Mutating a minibinder against an HD domain-containing protein

The target was an HD domain-containing protein from Algoriphagus aquimarinus, with this sequence: MQGYRTLRKRVLSNLEANLPKSLTYHALDHTLDVLNVCNQYIRREKLSEEDRYLLRMGAIVHDMGFLKGSSNHEEVGAGMAEIIMKDLGVKPKAIEQVKGLVMATKIPQSPKNHLQRIICDADLDYLGRQDYPEISEKLFEELKNMNVISTPQQWKDLQINFLKAHQYHTPFAIKNREPQKQIWLKKLLAS

The starting design was a 65-residue minibinder: MRRRSAALFGRLFKDLYQFAAAVADSGEPLRVDDDGGDSLTARELFERFKRAYERFIAAFRRERR

Predicted complex (target, then binder):
Amino acid sequence: MQGYRTLRKRVLSNLEANLPKSLTYHALDHTLDVLNVCNQYIRREKLSEEDRYLLRMGAIVHDMGFLKGSSNHEEVGAGMAEIIMKDLGVKPKAIEQVKGLVMATKIPQSPKNHLQRIICDADLDYLGRQDYPEISEKLFEELKNMNVISTPQQWKDLQINFLKAHQYHTPFAIKNREPQKQIWLKKLLAS
Amino acid sequence: MRRRSAALFGRLFKDLYQFAAAVADSGEPLRVDDDGGDSLTARELFERFKRAYERFIAAFRRERR
Repeated sequence: MQGYRTLRKRVLSNLEANLPKSLTYHALDHTLDVLNVCNQYIRREKLSEEDRYLLRMGAIVHDMGFLKGSSNHEEVGAGMAEIIMKDLGVKPKAIEQVKGLVMATKIPQSPKNHLQRIICDADLDYLGRQDYPEISEKLFEELKNMNVISTPQQWKDLQINFLKAHQYHTPFAIKNREPQKQIWLKKLLAS
Repeated sequence: MRRRSAALFGRLFKDLYQFAAAVADSGEPLRVDDDGGDSLTARELFERFKRAYERFIAAFRRERR
């Protein structure tokens, strides 16, 4: 079975073949954040070697489909990941489990097992962190420039709808991320 | 300038794009008010996110030369 570092190199090569180099770096920034959060769950929960392998593979491949600009990002990404994993000799059962991790991140999230709950919470960990308002403010300026939204009220309402629809799935995130997310939601509602 | 470009490929853009797509596909109403009181529909919002993403990708592809 190929190691995680080999998988990461193959994913990077695939992204570089399909995207400008500067955009590839931006895509990796989010992927590495999700991987870092997944590594925290691995250490905290002392996950088995097999579960660690599956989760890390899922994290590194989960956003590949987004870079194609399609509304079926997760389906496309699962297919791309399958091709790479077959080339690396990954066993069919592990491939199906990683594809399940990718599909679980599709909004609305409906994870069906513990690893799927972990990757879903890792993908949206930032909603319950201190840096959410900074991320939000920077995006608002870009969305206005691109005519996606026009007013602070539209931006406020979009965030409120999204944050209300989101649910954390793991005990850790419910205890340690949900309270801060609710603080952000309350600030938006009061503004 | 690079920091503003990163925001369009940052985690919140991706998640809101996917959220708008999901609501548009479900047929459920999404009410995002404007200053005039009219609602912005989930379908319209999704199409605006999609156009922004596609314009951004096109600009980067021209730079790649």

None of these binders was made or assayed, and every structure and binding effect is a prediction.

The binder's first helix lay across the target, with L12, F13, L16 and F19 against a largely hydrophobic surface that included target F66, L139, W155, L158 and F162. Binder K14 formed salt bridges with target D63 and D123. The second helix reached target P20, G69 and V148, and loops added further contacts. Each step mutated the baseline, the best design so far, beginning with this one.

1. Following L45Y, R48F and R55H, the complex showed severely impaired predicted binding. In the second helix, binder L45 had rested on target L158, R48 had hydrogen-bonded to the backbone of target V148, and R55 had touched target M146. Phenylalanine cannot supply that side-chain hydrogen bond and tyrosine may have crowded the site, but no reliable pose emerged to confirm either idea. The baseline stayed.

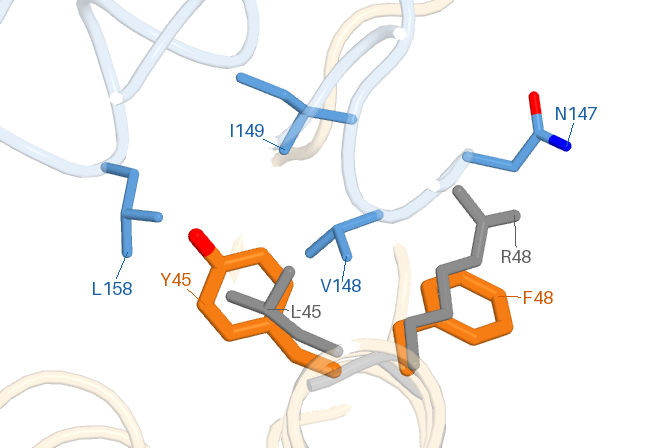
L45Y and R48F near target V148 and L158, with old side chains in gray, new ones in orange and target residues in blue. In every panel, a dashed line is a polar contact in that particular model; a bond that most other predictions lack is treated as absent in the text.

2. With A21R, I57L and F60V, recognition of the target was expected to deteriorate sharply. Binder A21 had no lasting contact, I57 only grazed target L19, and F60 lay against target P20. The variant could not be placed with confidence, and these sparse contacts did not explain so large a loss. The mutations were dropped.

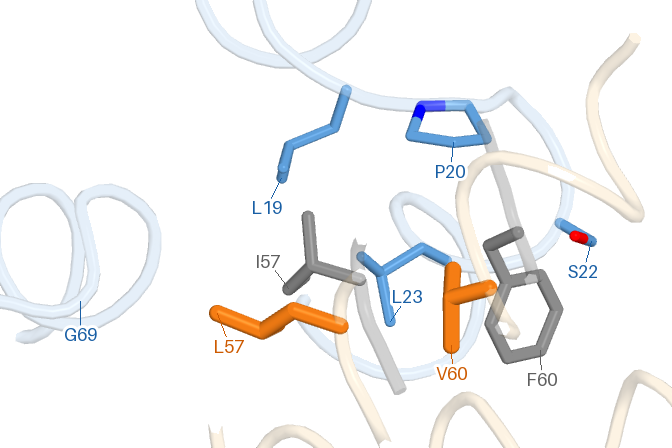
F60V and I57L beside target L19, P20 and L23.

3. This step introduced K14E, L45M and R48L, and predicted affinity worsened greatly. Glutamate reversed the first-helix charge that had paired with target D63 and D123, making repulsion a plausible cause. However, the binder's contacts with target L158 and V148 were also at stake, and the variant had no dependable pose. The baseline was retained.

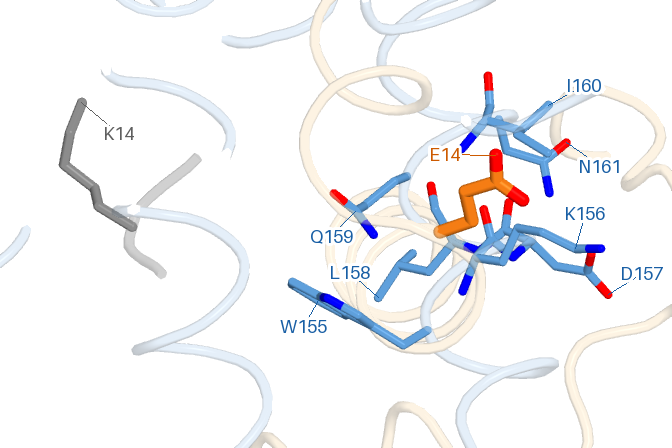
K14E, shown with the target stretch from W155 to N161.

4. When G10N, A20L and Y53H were introduced, the modelled complex was tighter. Just before the first helix, binder N10 hydrogen-bonded to the backbone of target I135 and touched L139. Within that helix, L20 reached target L158. Neither original residue had held a steady contact, so filling unused space probably helped, although no mutation was tested alone. Binder H53 kept tyrosine's packing on target F66 and G69 and its hydrogen bond to the F66 backbone, but lost the bond to G69. This variant became the baseline.

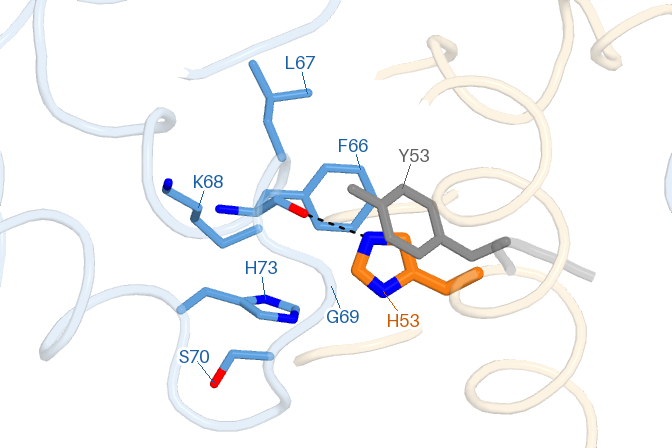
Y53H beside target F66, G69 and H73.

5. After F13I, F19Y, V32Y and R64I, computed binding was much poorer. Binder F13 had nestled among target F66, L139 and L143, and F19 against target L158, F162 and A165. Shrinking one and adding a hydroxyl to the other may have spoiled their fit. The set also enlarged a loop residue beside target Q154 and removed the side chain bonded to the backbone of target A17. No credible pose resulted, and the set was discarded.

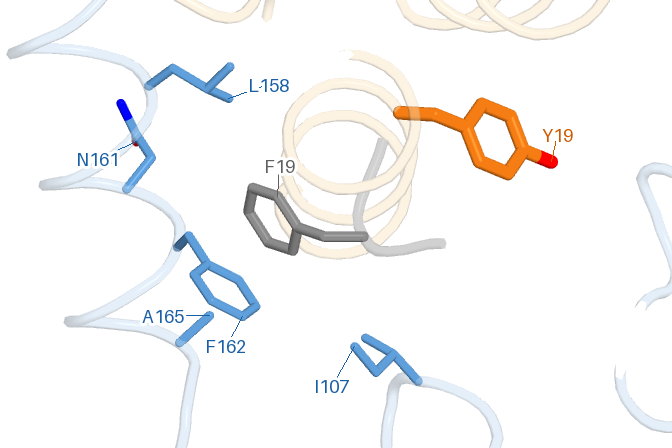
F19Y among target I107, L158, F162 and A165.

6. Given K14Y, A52S, H53W and R61D, predicted recognition fell steeply. Tyrosine could not replace the lysine's salt bridges to target D63 and D123, and tryptophan was perhaps too bulky beside target F66 and G69. Binder R61 had bonded to the backbone of target K68, while A52 had little contact. With the pose uncertain, the cause stayed open, and the baseline stood.

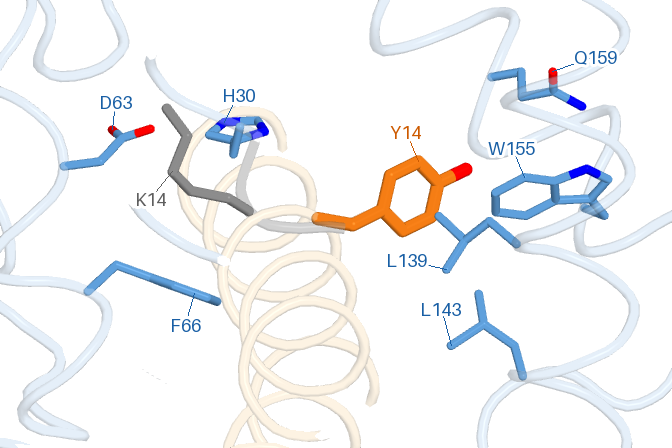
K14Y with target H30, D63 and F66.

7. Next came L8Y, D15L, H53R and E54Q, and expected affinity was far worse. Binder D15 sat near the like-charged target D123, but it also hydrogen-bonded to target Y126, which leucine's side chain cannot do. Arginine replaced a compact ring against target F66, while binder L8 and E54 had made little or no contact. The model gave no trustworthy pose, and nothing was kept.

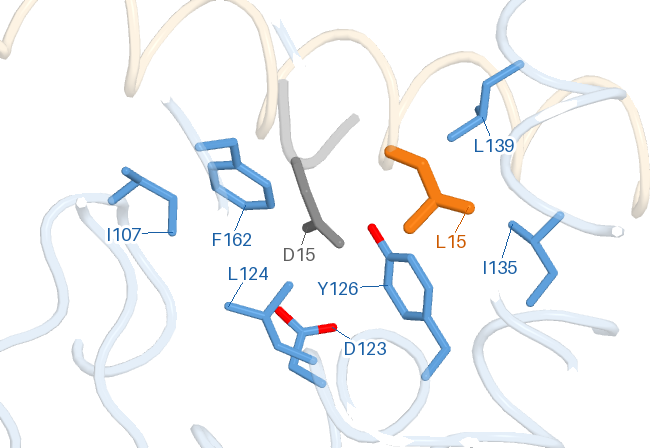
D15L near target D123, L124 and Y126.

8. Once R11S, F13S and R61V were in place, the complex was predicted to be much weaker. These mutations removed the side chains that had formed a salt bridge with target D33, packed among target F66, L139 and L143, and bonded to the backbone of target K68. Serine seemed a poor filler for the hydrophobic site of binder F13, but no firm pose was available to check this. The baseline remained.

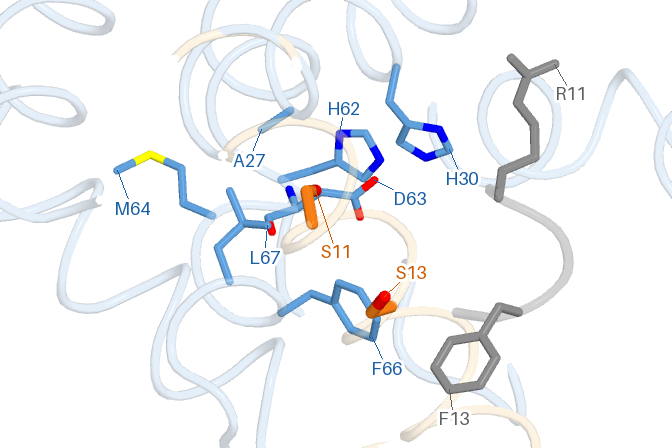
R11S and F13S with target H30, D63 and F66.

9. Following R11P, A21R, A22G and V32I, the complex showed improved predicted binding. Binder P11 gave up the salt bridge to target D33, but escaped the like charge of target R129, kept touching H30 and Y126, and reached I135. Proline also tends to suit the start of a helix. Binder R21 gained a salt bridge to target E74 and a hydrogen bond to the S71 backbone, although the same mutation had been part of the loss in step 2. Binder G22 and I32 kept their predecessors' contacts. All four were carried into the new baseline, with the credit shared.

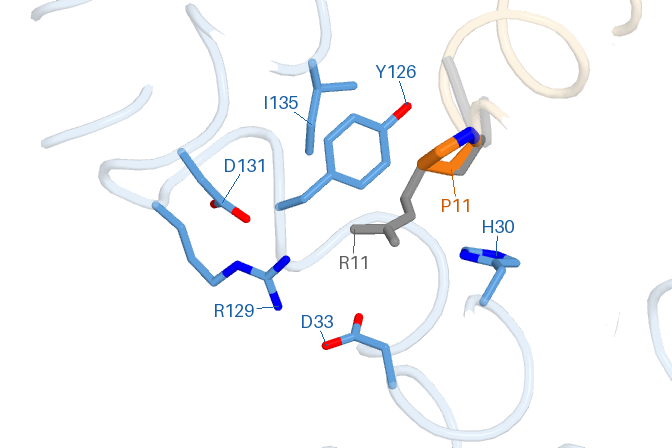
R11P beside target H30, Y126, R129 and I135.

10. With L8I, F13E and F19L, recognition was expected to decline severely. Binder L8 had by now settled against target F66. Glutamate put a charge at the position facing target F66, L139 and L143, and leucine offered less surface than phenylalanine to target L158 and F162. Either could have undermined the hydrophobic packing, though the pose was too uncertain to tell. The set was rejected.

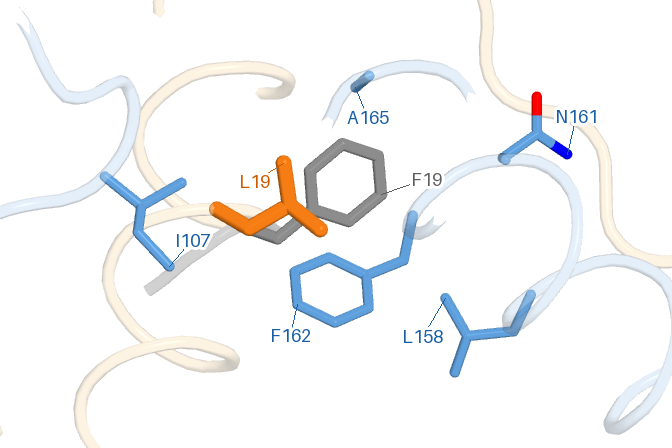
F19L among target L158, N161 and F162.

11. This step made R3P, Q18S and I57L, and predicted affinity was roughly maintained. Binder S18 lost glutamine's hydrogen bond to target H73, kept the one to E74 and gained one to the I107 backbone, apparently an even trade. Binder L57 still touched target L67 but no longer G69, and position 3 stayed clear of the target. The baseline was unchanged.

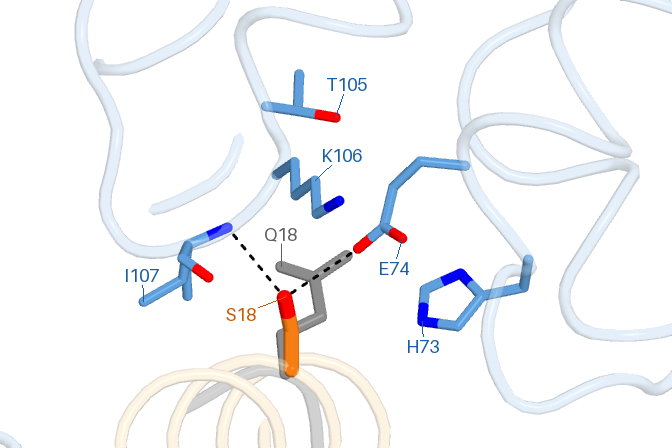
Q18S near target H73, E74 and I107.

12. When A6R, F60V and R64A were introduced, the modelled complex was about as tight as before. Binder R6 reached target H26. Near the end of the second helix, V60 traded target P20 and L23 for L19, while A64 lost the hydrogen bond to the backbone of target N18 but touched L19 and P20. This edge seemed to accept smaller side chains. The baseline was kept.

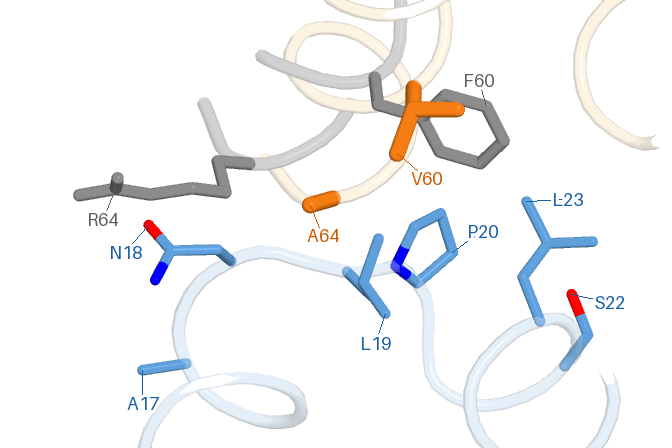
R64A and F60V beside target N18, L19, P20 and L23.

13. After Q18S, F60V and R64A, computed binding was essentially unchanged. Binder S18 again bonded to target E74 and the I107 backbone, V60 lay against target L19 and L23, and A64 against target L19 and P20. The shorter side chains found alternative contacts with no evident net gain, so the baseline held.

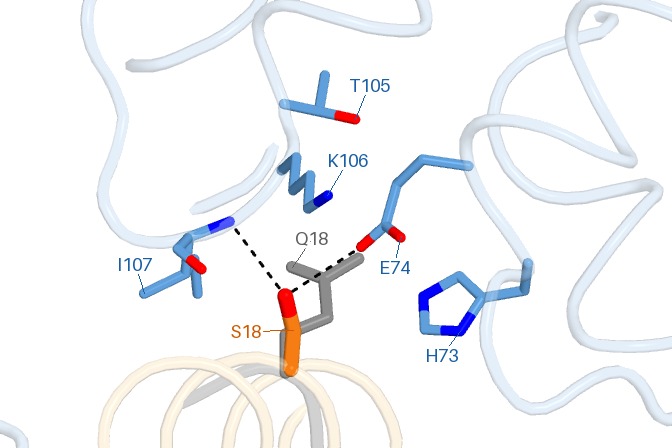
Q18S with target E74, K106 and I107.

14. Given A7L, F9G, F60V and R64A, recognition was predicted to continue largely unaltered. In the opening loop, binder L7 touched target M146, whereas alanine had touched E142, and G9 gave up the ring's packing on target L23 and H26. Binder V60 retained target L23, while A64 lost steady contact. These outer contacts appeared dispensable, unless the leucine compensated for them. The variant was not adopted.

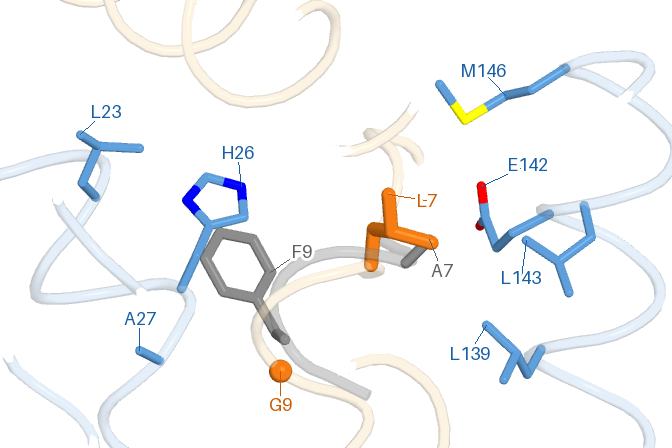
F9G and A7L near target L23, H26, E142 and M146.

15. Then came P11A, L12Y, D15S and L20I, and expected affinity dropped heavily. Binder Y12 kept leucine's packing partners and gained a hydrogen bond to target Y132. Binder S15 still bonded to target Y126 but lost L124, A11 lost target I135, and I20 stayed on target L158. The opening loop also changed partners. The contacts did not clearly explain the loss, though tyrosine may have strained a snug site. The baseline stayed.

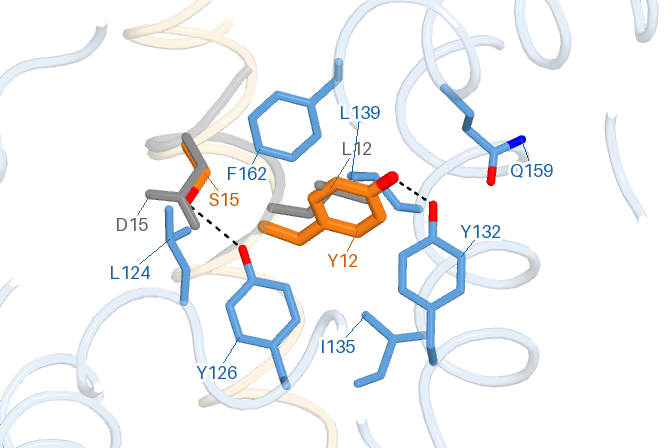
L12Y and D15S among target L124, Y126, Y132 and F162.

16. Once A6R, Q18S and I57L were in place, the predicted complex was little different. Binder R6 hydrogen-bonded to target H26 and, through backbone, to E142. Binder S18 repeated its exchange of target H73 for the I107 backbone, and L57 again lost target G69. The added bonds brought no apparent net benefit, and the mutations were left out.

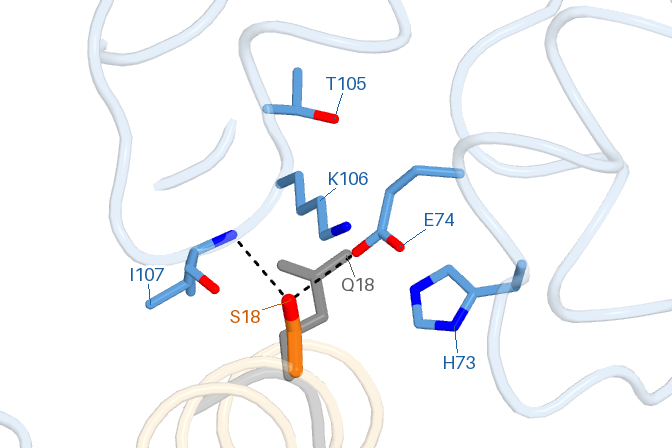
Q18S beside target H73, E74 and I107.

The best design came from step 9 and combined G10N, R11P, A20L, A21R, A22G, V32I and Y53H. It had a confidently modelled interface and was predicted to bind far better than the start. Its sequence was: MRRRSAALFNPLFKDLYQFLRGVADSGEPLRIDDDGGDSLTARELFERFKRAHERFIAAFRRERR

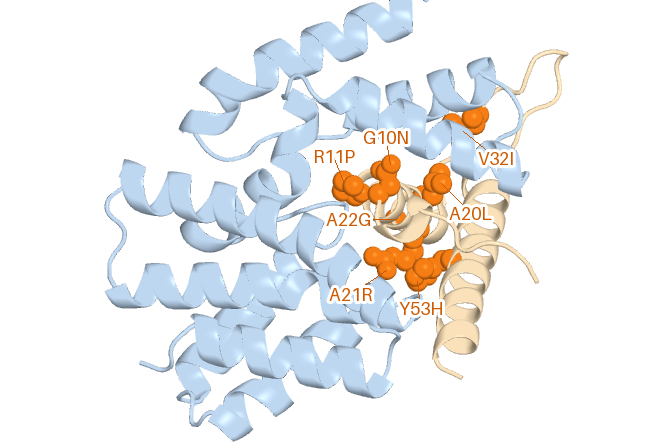
The final complex, with the target in pale blue, the binder in pale orange and side chains that differ from the start as orange spheres.

The predictions favored an interface carried by the binder's first helix: hydrophobic L12, F13, L16 and F19, a positive K14 facing target D63 and D123, and D15 bonded to target Y126. Around this core they favored a polar N10 near the backbone of target I135, proline at the helix start, leucine at 20 against target L158, and arginine at 21 beside target E74. In the second helix, they supported keeping L45 against target L158, a compact ring at 53, and R48 and R61 as hydrogen-bond donors to the target backbone. Binder positions 6, 18, 57, 60 and 64 accepted substitutions in the improved design without predicted gain.

The changes to avoid were those that made F13 or F19 smaller or more polar, removed the positive charge of K14, replaced D15 or enlarged L12. Since mutations always came in groups, each of these preferences remained an inference.